Q: The target is a DUF2508 domain-containing protein from Bacillota, or possibly one domain of it: MDEKVAFPAIIEELITNAKGNTQAFRSAIDKDDKLFLSGKQLAYYEVLLTIHNRLVSADEELKDYGLDICLEKEIL

The starting antibody Fv, numbered sequentially along each chain, is: VH: QVQLVQSGAEVKKPGASVKVSCKASGYNFLVVYIHWVRQAPGQRLEWMGDINFLFNEKGYNQKFKGRVTITRDTSASTAYMELSSLRSEDTAVYYCARQFFSELDSWGQGTLVTVSS VL: DIVMTQSPLSLPVTPGEPASISCRSRQSPLHSDLEKHLAWYLQKPGQSPQLLIYKASNRASGVPDRFSGSGSGTDFTLKISRVEAEDVGVYYCFQNLLNYSTFGGGTKLEIK

In silico complex, binder last:
Amino acid sequence: MDEKVAFPAIIEELITNAKGNTQAFRSAIDKDDKLFLSGKQLAYYEVLLTIHNRLVSADEELKDYGLDICLEKEIL
Amino acid sequence: QVQLVQSGAEVKKPGASVKVSCKASGYNFLVVYIHWVRQAPGQRLEWMGDINFLFNEKGYNQKFKGRVTITRDTSASTAYMELSSLRSEDTAVYYCARQFFSELDSWGQGTLVTVSS
Amino acid sequence: DIVMTQSPLSLPVTPGEPASISCRSRQSPLHSDLEKHLAWYLQKPGQSPQLLIYKASNRASGVPDRFSGSGSGTDFTLKISRVEAEDVGVYYCFQNLLNYSTFGGGTKLEIK
């Protein structure tokens, strides 16, 4: 699999899954479910932030990876 | 160890607003609910509301009829509680507390707000 | 809306004697397990509240084993097997079941 195709696709999938988790959180009414989904979303945020920071350190163009976004606005 | 440090005491006139801050330090604050609880002199603890820091979701005690606004600044690890249209009955110590699972395991030192003419 | 009613409101106790504090919900627990979200706090004179018991029966770190919690459904009890002078203060039950939390009215424990 070509890294130039696979890596942006993986990032897109992670963002899509994080947005799905936000919707699950908004729909939950049980505090236990809300706490679980909060932990899951923190994991998505930290992974995506790590990728973002590594791409910046490597002098990559974030828009080529779909990370020219504000993560807090998009998935929190 | 999580520490919650609140802003200092305030004196306000009736009709004004007050905004109390609660800064968290220690381990990852982004997952934690923050609650606001007040206690008038000689009175019981009264829950005011909460906020999920990660999703910015808020819950409020209906008693305050929209006079309370809870906000947060994730980059500063700080929650805020603003109470508007102050009355003498709002004189109280205001606490913030961190929720771990379902319990409030860490409490701020309290902020005395005095409402007088 | 879950209303928590505590009794007694005032509890004078002789040192070394047991104490018992009741906390009751008026709402039906049809959808949720209130005991998983029921906690007890102690506010000593001049201090912020401190956690004693979580999930109805679990002692928080550093809490002496003379404190115990029990109960299920709508009825919960905090017991102190032998009251000591340092136990003076106001005890609160607290529920955080749904998106609305409430404290009980408090029980002031005093030494006779």
């Amino acid at each position: 699999m070509d890294e130039k195709v696979a890596f942006p696709a993986i990032i897109e999938e992670l963002i899509t899954n994080a947005k799905g988790n936000t919707q699950a959180f908004r729909s939950a009414i049980d505090k236990d479910d809300k706490l679980f989904l909060s932990g899951k979303q923190l994991a998505y945020y930290e992974v995506l932030l790590t990728i973002h920071n590594r791409l910046v350190s490597a002098d990559e163009e974030l828009k080529d990876y779909g990370l020219d976004i504000c993560l807090e606005k998009e998935i929190l | 160890q999580v520490q919650l440090v609140q802003s200092g005491a305030e004196v306000k006139k009736p009709g004004a607003s007050v905004k109390v801050s609660c800064k968290a330090s220690g381990y990852n604050f982004l997952v934690v609910y923050i609650h606001w609880v007040r206690q008038a002199p000689g009175q019981r603890l009264e829950w005011m509301g909460d906020i999920n820091f990660l999703f910015n979701e808020k819950g409020y005690n209906q008693k305050f009829k929209g006079r309370v606004t809870i906000t947060r600044d994730t980059s500063a690890s700080t929650a805020y509680m603003e109470l508007s249209s102050l009355r003498s009955e709002d004189t109280a110590v205001y606490y913030c507390a961190r929720q771990f699972f379902s319990e409030l395991d860490s409490w701020g030192q309290g902020t005395l707000v005095t409402v007088s003419s | 809306d879950i209303v928590m009613t505590q009794s007694p409101l005032s509890l004078p106790v002789t040192p070394g004697e047991p104490a018992s504090i009741s906390c009751r919900s008026r709402q039906s627990p049809l959808h949720s397990d209130l005991e998983k979200h029921l906690a007890w706090y102690l506010q000593k004179p001049g201090q912020s509240p401190q956690l004693l018991i979580y999930k109805a029966s679990n002692r928080a770190s550093g809490v002496p084993d003379r404190f115990s919690g029990s109960g299920s459904g709508t009825d919960f009890t905090l017991k102190i097997s032998r009251v000591e002078a340092e136990d003076v203060g106001v005890y609160y039950c607290f529920q955080n079941l749904l998106n609305y939390s409430t404290f009980g009215g408090g029980t002031k424990l005093e030494i006779k």

A: All structures and binding outcomes here are computed rather than measured.

Q: The first mutant is VH Phe55Glu + VL His37Asn + VL Leu98His. Phe55 packs against target Thr22, Phe25, Arg26, Ser38 and Gln41, with a backbone hydrogen bond to Arg26. His37 grazes target Asp30, Lys31 and Asp32, and Leu98 grazes target Ile29 and Lys31. Is predicted binding stronger or weaker?

A: Far weaker, with no reliable modelled pose, so the starting design remains the running best. A charge replacing a well-packed ring is a plausible cause.

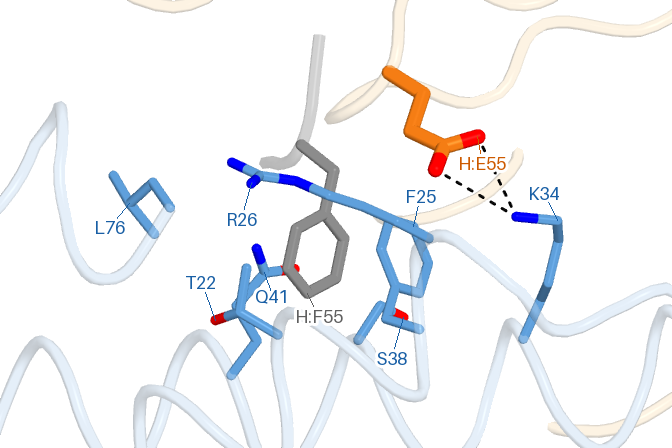
VH Phe55Glu near target Phe25, Arg26 and Gln41, with the old side chain gray, the new one orange and target residues blue. Here and below, any dashes link polar atoms that lie close in one sampled model; the discussion ignores those that don't recur across predictions.

Q: In VH Tyr33Ile + Glu57Phe + Phe101Trp, Tyr33 rests on target Leu35, which Phe101 brushes. Glu57 packs against target Phe25 and forms a salt bridge with target Lys34. Keep or toss?

A: Toss; predicted binding worsens greatly, and no dependable pose emerges. Phenylalanine cannot form that salt bridge, and losing the tyrosine ring may add to the cost.

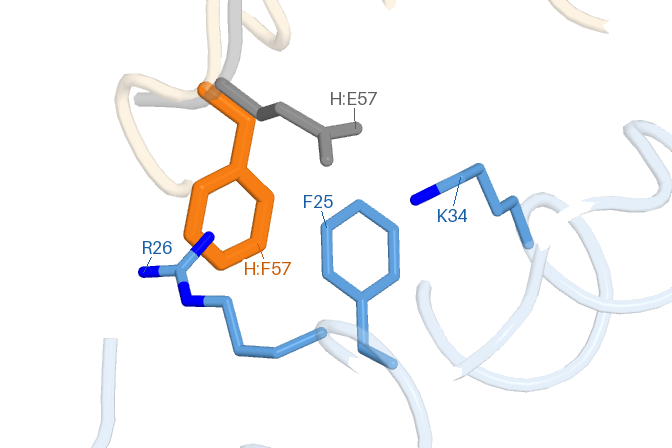
VH Glu57Phe, overlaid on the earlier pose, near target Phe25, Arg26 and Lys34.

Q: What's the predicted outcome of VH Asn52Ser + Leu54Arg? Asn52 contacts target Phe25 and hydrogen-bonds to target Ser38; Leu54 lies against target Ser38, Gln41, Leu42 and Leu76.

A: A reduction, and the model cannot place the binder with confidence. Arginine probably suits the two target leucines poorly.

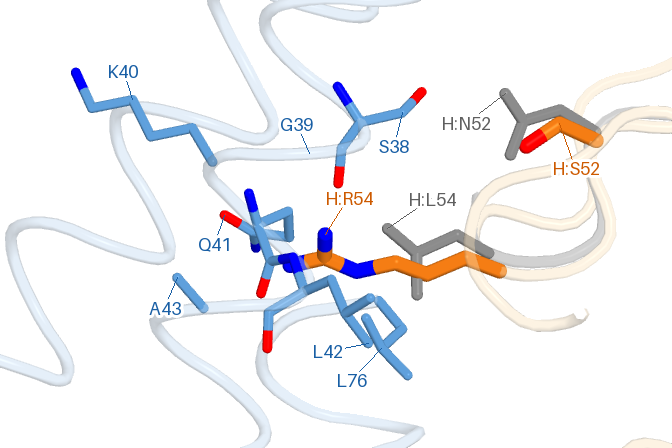
VH Asn52Ser + Leu54Arg, overlaid on the earlier pose, near target Ser38, Leu42 and Leu76.

Q: VH Asn52Ile + Phe101Trp alters the asparagine beside target Phe25 and Ser38 and the ring brushing target Leu35. Does the binder become less sticky?

A: No, it is predicted to be stickier, and becomes the running best. Ile52 packs against target Phe25, Lys34 and Leu35, while Trp101 only skims target Asp32 and Leu35. VH Val31 also gains target Gly39, and VH Tyr33 gains target Lys31. Nonpolar packing at 52 may outweigh the lost hydrogen bond, though neither substitution is isolated.

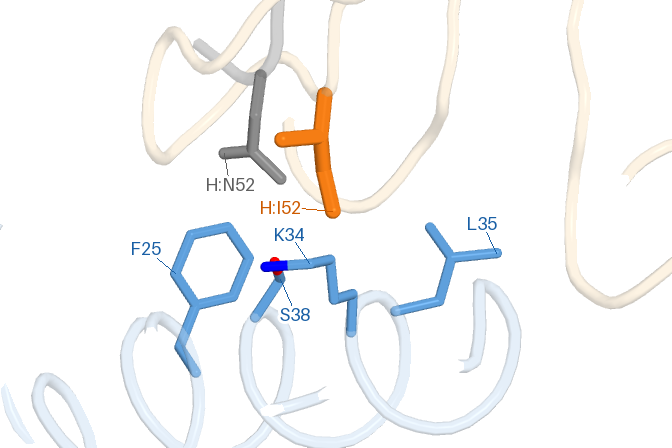
VH Asn52Ile near target Phe25, Lys34, Leu35 and Ser38.

Q: In VH Phe55Met + Trp101Phe, Phe55 now contacts target Thr22, Phe25, Ser38, Gln41 and Leu76, and Trp101 skims target Asp32 and Leu35. Stronger or weaker than the running best?

A: Stronger in the prediction, so both carry forward. Met55 keeps those partners except Thr22, and the restored Phe101 touches as lightly as tryptophan. VH Ile52 gains target Ser38, while VH Leu54 loses target Ser38 and Gln41. Flexible methionine may fit this patch more easily.

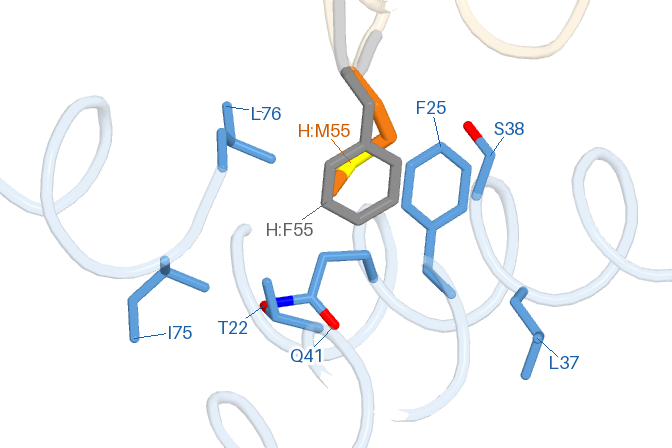
VH Phe55Met near target Phe25, Ser38, Gln41 and Leu76.

Q: For VL Asn96Gln + Leu97Glu, Asn96 packs against and hydrogen-bonds to target Lys31, which Leu97 grazes. Keep or toss?

A: Either; predicted binding is about unchanged, so the running best stays. Both new residues only graze that lysine. Closer packing of VH Phe101 against target Asp32, Leu35 and Phe36 may offset the lost bond.

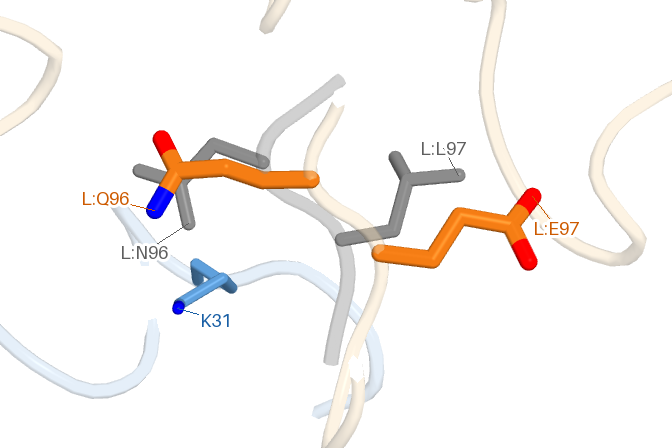
VL Asn96Gln + Leu97Glu near target Lys31.

Q: What's the predicted outcome of VL Leu30Pro + Tyr100Ser? Neither old residue touches the target consistently.

A: No meaningful shift, and neither is kept. The new residues make no lasting contact either, which probably explains the tolerance.

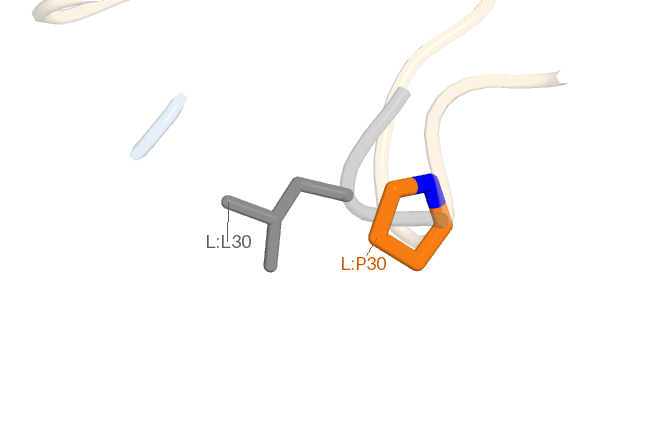
VL Leu30Pro, with no target residue close enough to draw.

Q: In VH Asn28Tyr + VL Leu98Tyr, Asn28 has no regular partner, while Leu98 now packs against target Ile29, Lys31 and Lys34. Is the mutant less sticky?

A: Yes, it is predicted to be less sticky, and is dropped. Tyr28 finds no partner. Tyr98 keeps target Ile29 and trades the lysine packing for a backbone hydrogen bond to target Lys31, which also bonds to VL Ser101. The ring may be too bulky, but the contacts give no clear explanation.

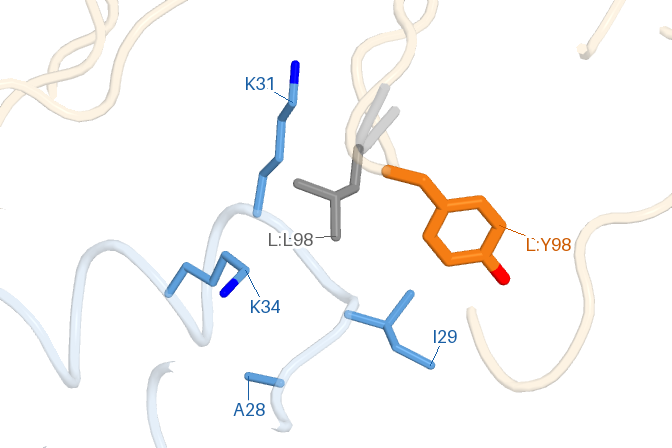
VL Leu98Tyr near target Ile29, Lys31 and Lys34.

Q: In VH Asp50Ser + Leu54Trp, Asp50 forms a salt bridge with target Lys31, and Leu54 sits against target Leu42 and Leu76. Stronger or weaker?

A: Far weaker by prediction, with no trustworthy pose, so it is set aside. Serine cannot balance the lysine's charge, and tryptophan may crowd the leucines.

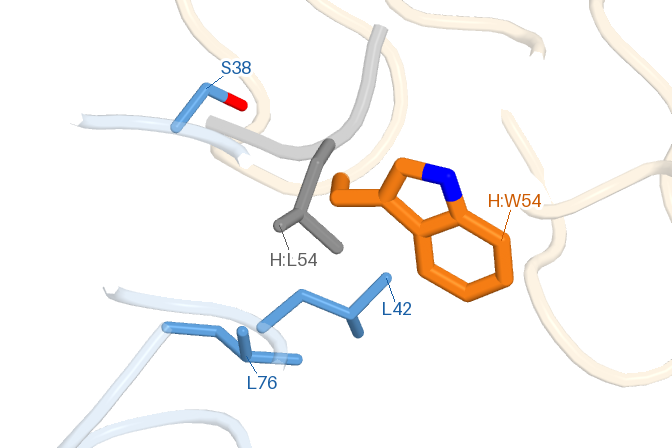
VH Leu54Trp near target Ser38, Leu42 and Leu76.

Q: For VH Val32Ser + VH Phe53Val + VL Glu35Lys, Val32 brushes target Leu35, and the other two lack lasting contacts. Keep or toss?

A: Keep; predicted binding improves, making this the running best. The substituted positions gain no contacts, but VH Leu54 regains target Gln41, and VH Phe101 settles against target Asp32 and Leu35. The benefit may be indirect, through loop shape or a charge better suited to target Asp30 and Asp32.

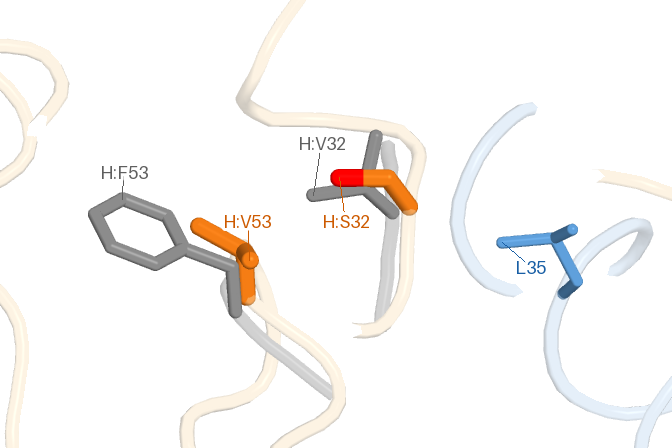
VH Val32Ser + Phe53Val near target Leu35.

Q: What's the predicted outcome of VH Leu54Glu + VL Leu98Val? Leu54 packs against target Gln41, Leu42 and Leu76, and Leu98 against target Ile29, Lys31 and Lys34.

A: A large reduction, so it is discarded. Val98 keeps its partners and adds target Asp30, but Glu54 only skims its patch. VH Met55 loses target Leu76, and VL His37 loses a hydrogen bond to target Asp30, although VL His31 and Ser101 gain bonds. A charge beside the target leucines is the likelier problem.

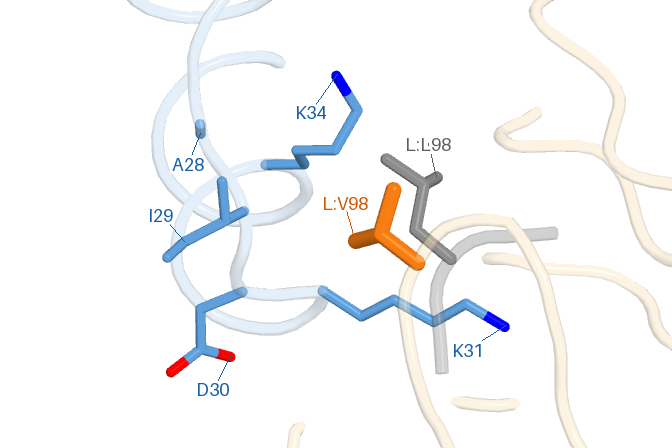
VL Leu98Val near target Ile29, Asp30, Lys31 and Lys34.

Q: In VH Leu30Ser + Ile52Trp + Leu54Arg, Leu30 contacts target Leu42; Ile52 contacts target Phe25, Lys34, Leu35 and Ser38; and Leu54 contacts target Gln41, Leu42 and Leu76. Less sticky?

A: Yes, predicted to be far less sticky, with no convincing pose, so it is not kept. Both binder leucines beside target Leu42 turn polar, and tryptophan may not fit at 52.

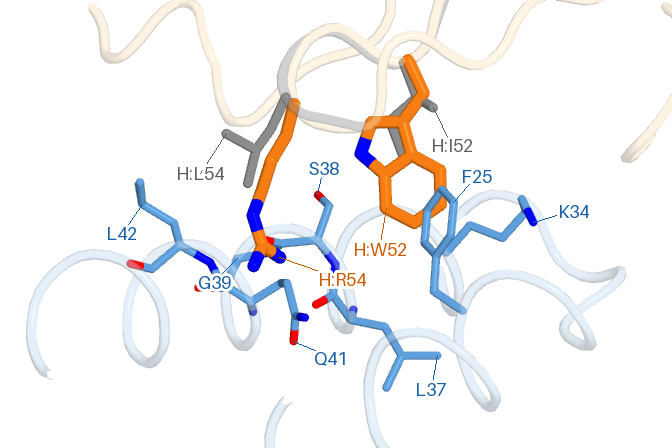
VH Ile52Trp + Leu54Arg, overlaid on the earlier pose, near target Phe25, Ser38 and Leu42.

Q: In VH Met55Ala + Glu57Asp, Met55 covers target Phe25, Ser38, Gln41 and Leu76. Glu57 packs against target Phe25 and now forms salt bridges with target Arg26 and Lys34. Stronger or weaker?

A: Far weaker in the model, so the running best stands. Ala55 keeps only target Phe25, which Asp57 merely grazes. Aspartate retains the charge yet loses both salt bridges, suggesting that reach matters too.

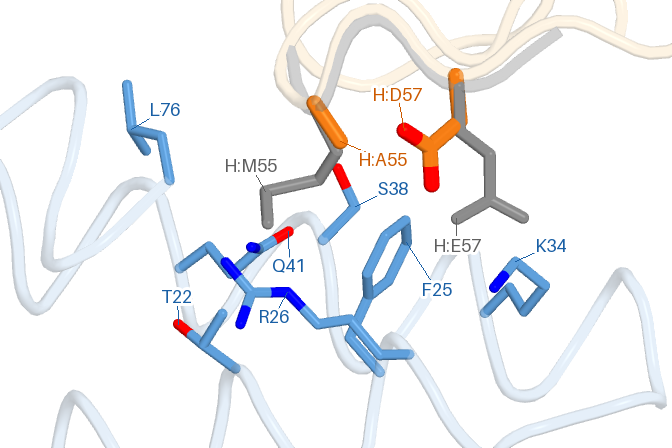
VH Met55Ala + Glu57Asp near target Phe25, Arg26, Lys34 and Leu76.

Q: For VH Tyr33Leu + Leu54Ile + Glu57Tyr, Tyr33 packs against target Lys31 and Leu35 and hydrogen-bonds to that lysine's backbone. Leu54 contacts target Gln41, Leu42 and Leu76, and Glu57 pairs with target Arg26 and Lys34. Keep or toss?

A: Toss; predicted binding worsens sharply. Ile54 still reaches both target leucines, but Leu33 keeps only target Leu35, and Tyr57 packs against target Phe25 and Lys34 without salt bridges. The missing polar interactions probably matter most.

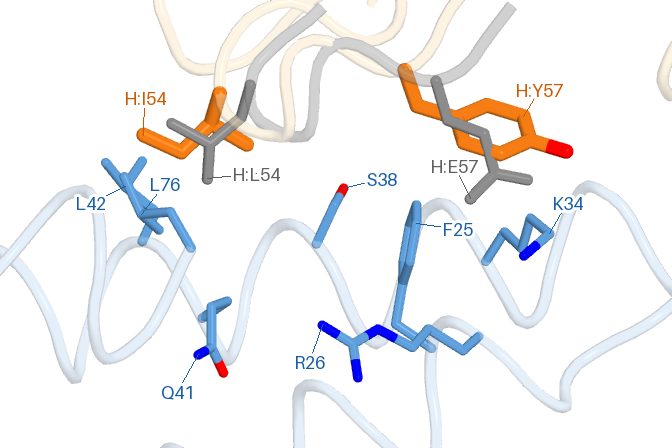
VH Leu54Ile + Glu57Tyr near target Arg26, Lys34, Leu42 and Leu76.

Q: What's the predicted outcome of VH Tyr33Val + VH Ile52Val + VL His31Leu? Tyr33 holds target Lys31 and Leu35; Ile52 contacts target Phe25, Lys34, Leu35 and Ser38; His31 has no regular partner.

A: A large reduction, so it is dropped. Val33 just brushes target Leu35, Val52 keeps only target Phe25, and VL Leu31 finds no partner. VH Phe101 loosens too. The smaller side chains probably underfill the interface.

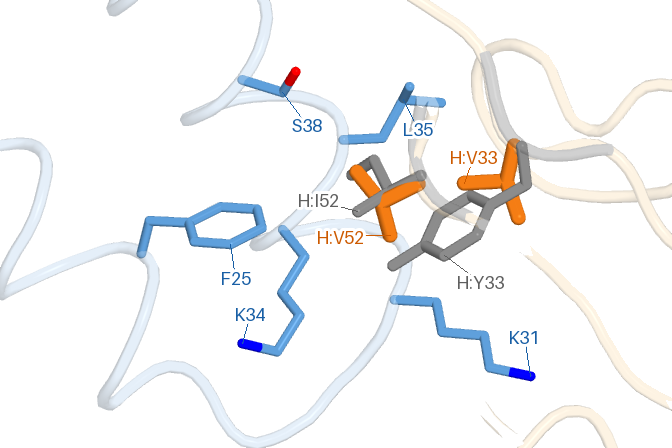
VH Tyr33Val + Ile52Val near target Phe25, Lys31 and Leu35.

Q: In VH Gln99Ser + VL Leu97Tyr + VL Leu98Thr, Gln99 skims target Lys31, Asp32 and Leu35; Leu97 grazes target Lys31; and Leu98 packs against target Ile29, Lys31 and Lys34. Less sticky?

A: No, about equally sticky by prediction, so the running best stays. Ser99 skims target Leu35, Tyr97 packs against target Asp30, and Thr98 keeps target Ile29. Tyr97 and Thr98 make backbone hydrogen bonds with target Lys31, perhaps offsetting the lost packing.

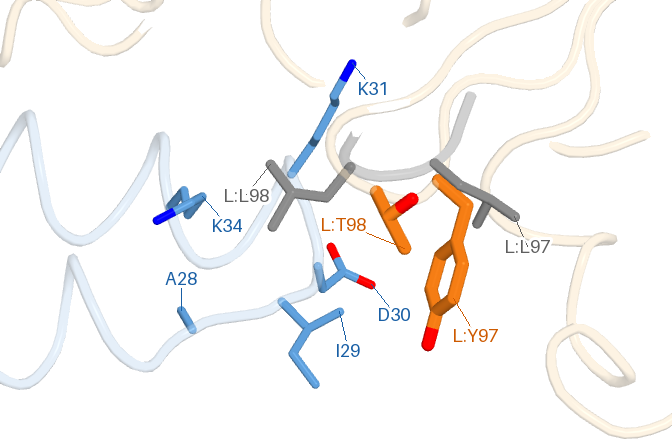
VL Leu97Tyr + Leu98Thr near target Ile29, Asp30 and Lys31.

Q: In VH Leu30Asn + VH Tyr33Leu + VL Ser101Asn, Leu30 contacts target Leu42, Tyr33 holds target Lys31 and Leu35, and Ser101 grazes target Lys31. Stronger or weaker?

A: Far weaker, the model predicts, so it is not kept. Asn101 still grazes target Lys31, but Leu33 loses it, and Asn30 loses target Leu42. As in the other Tyr33Leu mutant, VH Val31, Ile52 and Phe101 shed contacts, suggesting that the tyrosine helps seat its neighbours.

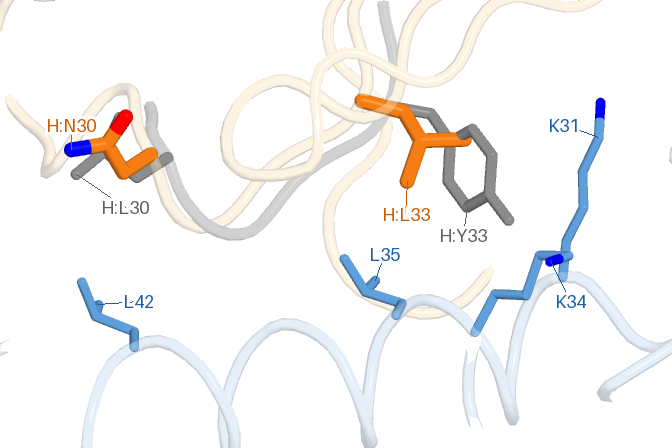
VH Leu30Asn + Tyr33Leu near target Lys31, Leu35 and Leu42.

Q: Which design is best overall?

A: The one carrying VH Val32Ser + Asn52Ile + Phe53Val + Phe55Met and VL Glu35Lys. It has a confidently modelled interface and is predicted to bind far better than the start: VH: QVQLVQSGAEVKKPGASVKVSCKASGYNFLVSYIHWVRQAPGQRLEWMGDIIVLMNEKGYNQKFKGRVTITRDTSASTAYMELSSLRSEDTAVYYCARQFFSELDSWGQGTLVTVSS VL: DIVMTQSPLSLPVTPGEPASISCRSRQSPLHSDLKKHLAWYLQKPGQSPQLLIYKASNRASGVPDRFSGSGSGTDFTLKISRVEAEDVGVYYCFQNLLNYSTFGGGTKLEIK

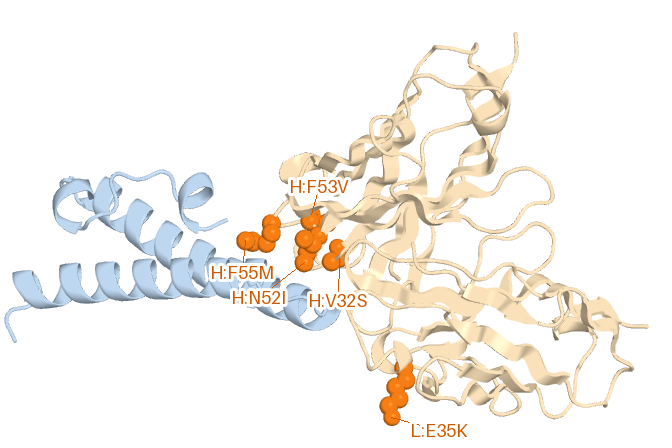
The whole final complex, with the target pale blue, the binder pale orange and side chains that differ from the start as orange spheres.

Q: What does this target want from a binder?

A: The predictions favor medium-sized nonpolar side chains against target Phe25, Leu35, Leu42 and Leu76, supplied by VH Leu30, Ile52, Leu54 and Met55, with VH Phe101 beside target Leu35 and Phe36. They also favor matched polar partners: VH Tyr33 and Asp50 for target Lys31, and the long, acidic VH Glu57 for target Arg26 and Lys34. VL Lys36 and His37 engage target Asp30, and VL Lys55 pairs with target Asp32. VL 96 to 98 tolerate some change, though the mutant with tyrosine at 98 fares worse.

Because substitutions come in groups, each position's role is an inference. The predictions argue against charges at VH 54 or 55, tryptophan at VH 52 or 54, polar residues at VH 30, shrinking VH Tyr33, Ile52 or Met55, and giving up the salt bridges of VH Asp50 and Glu57.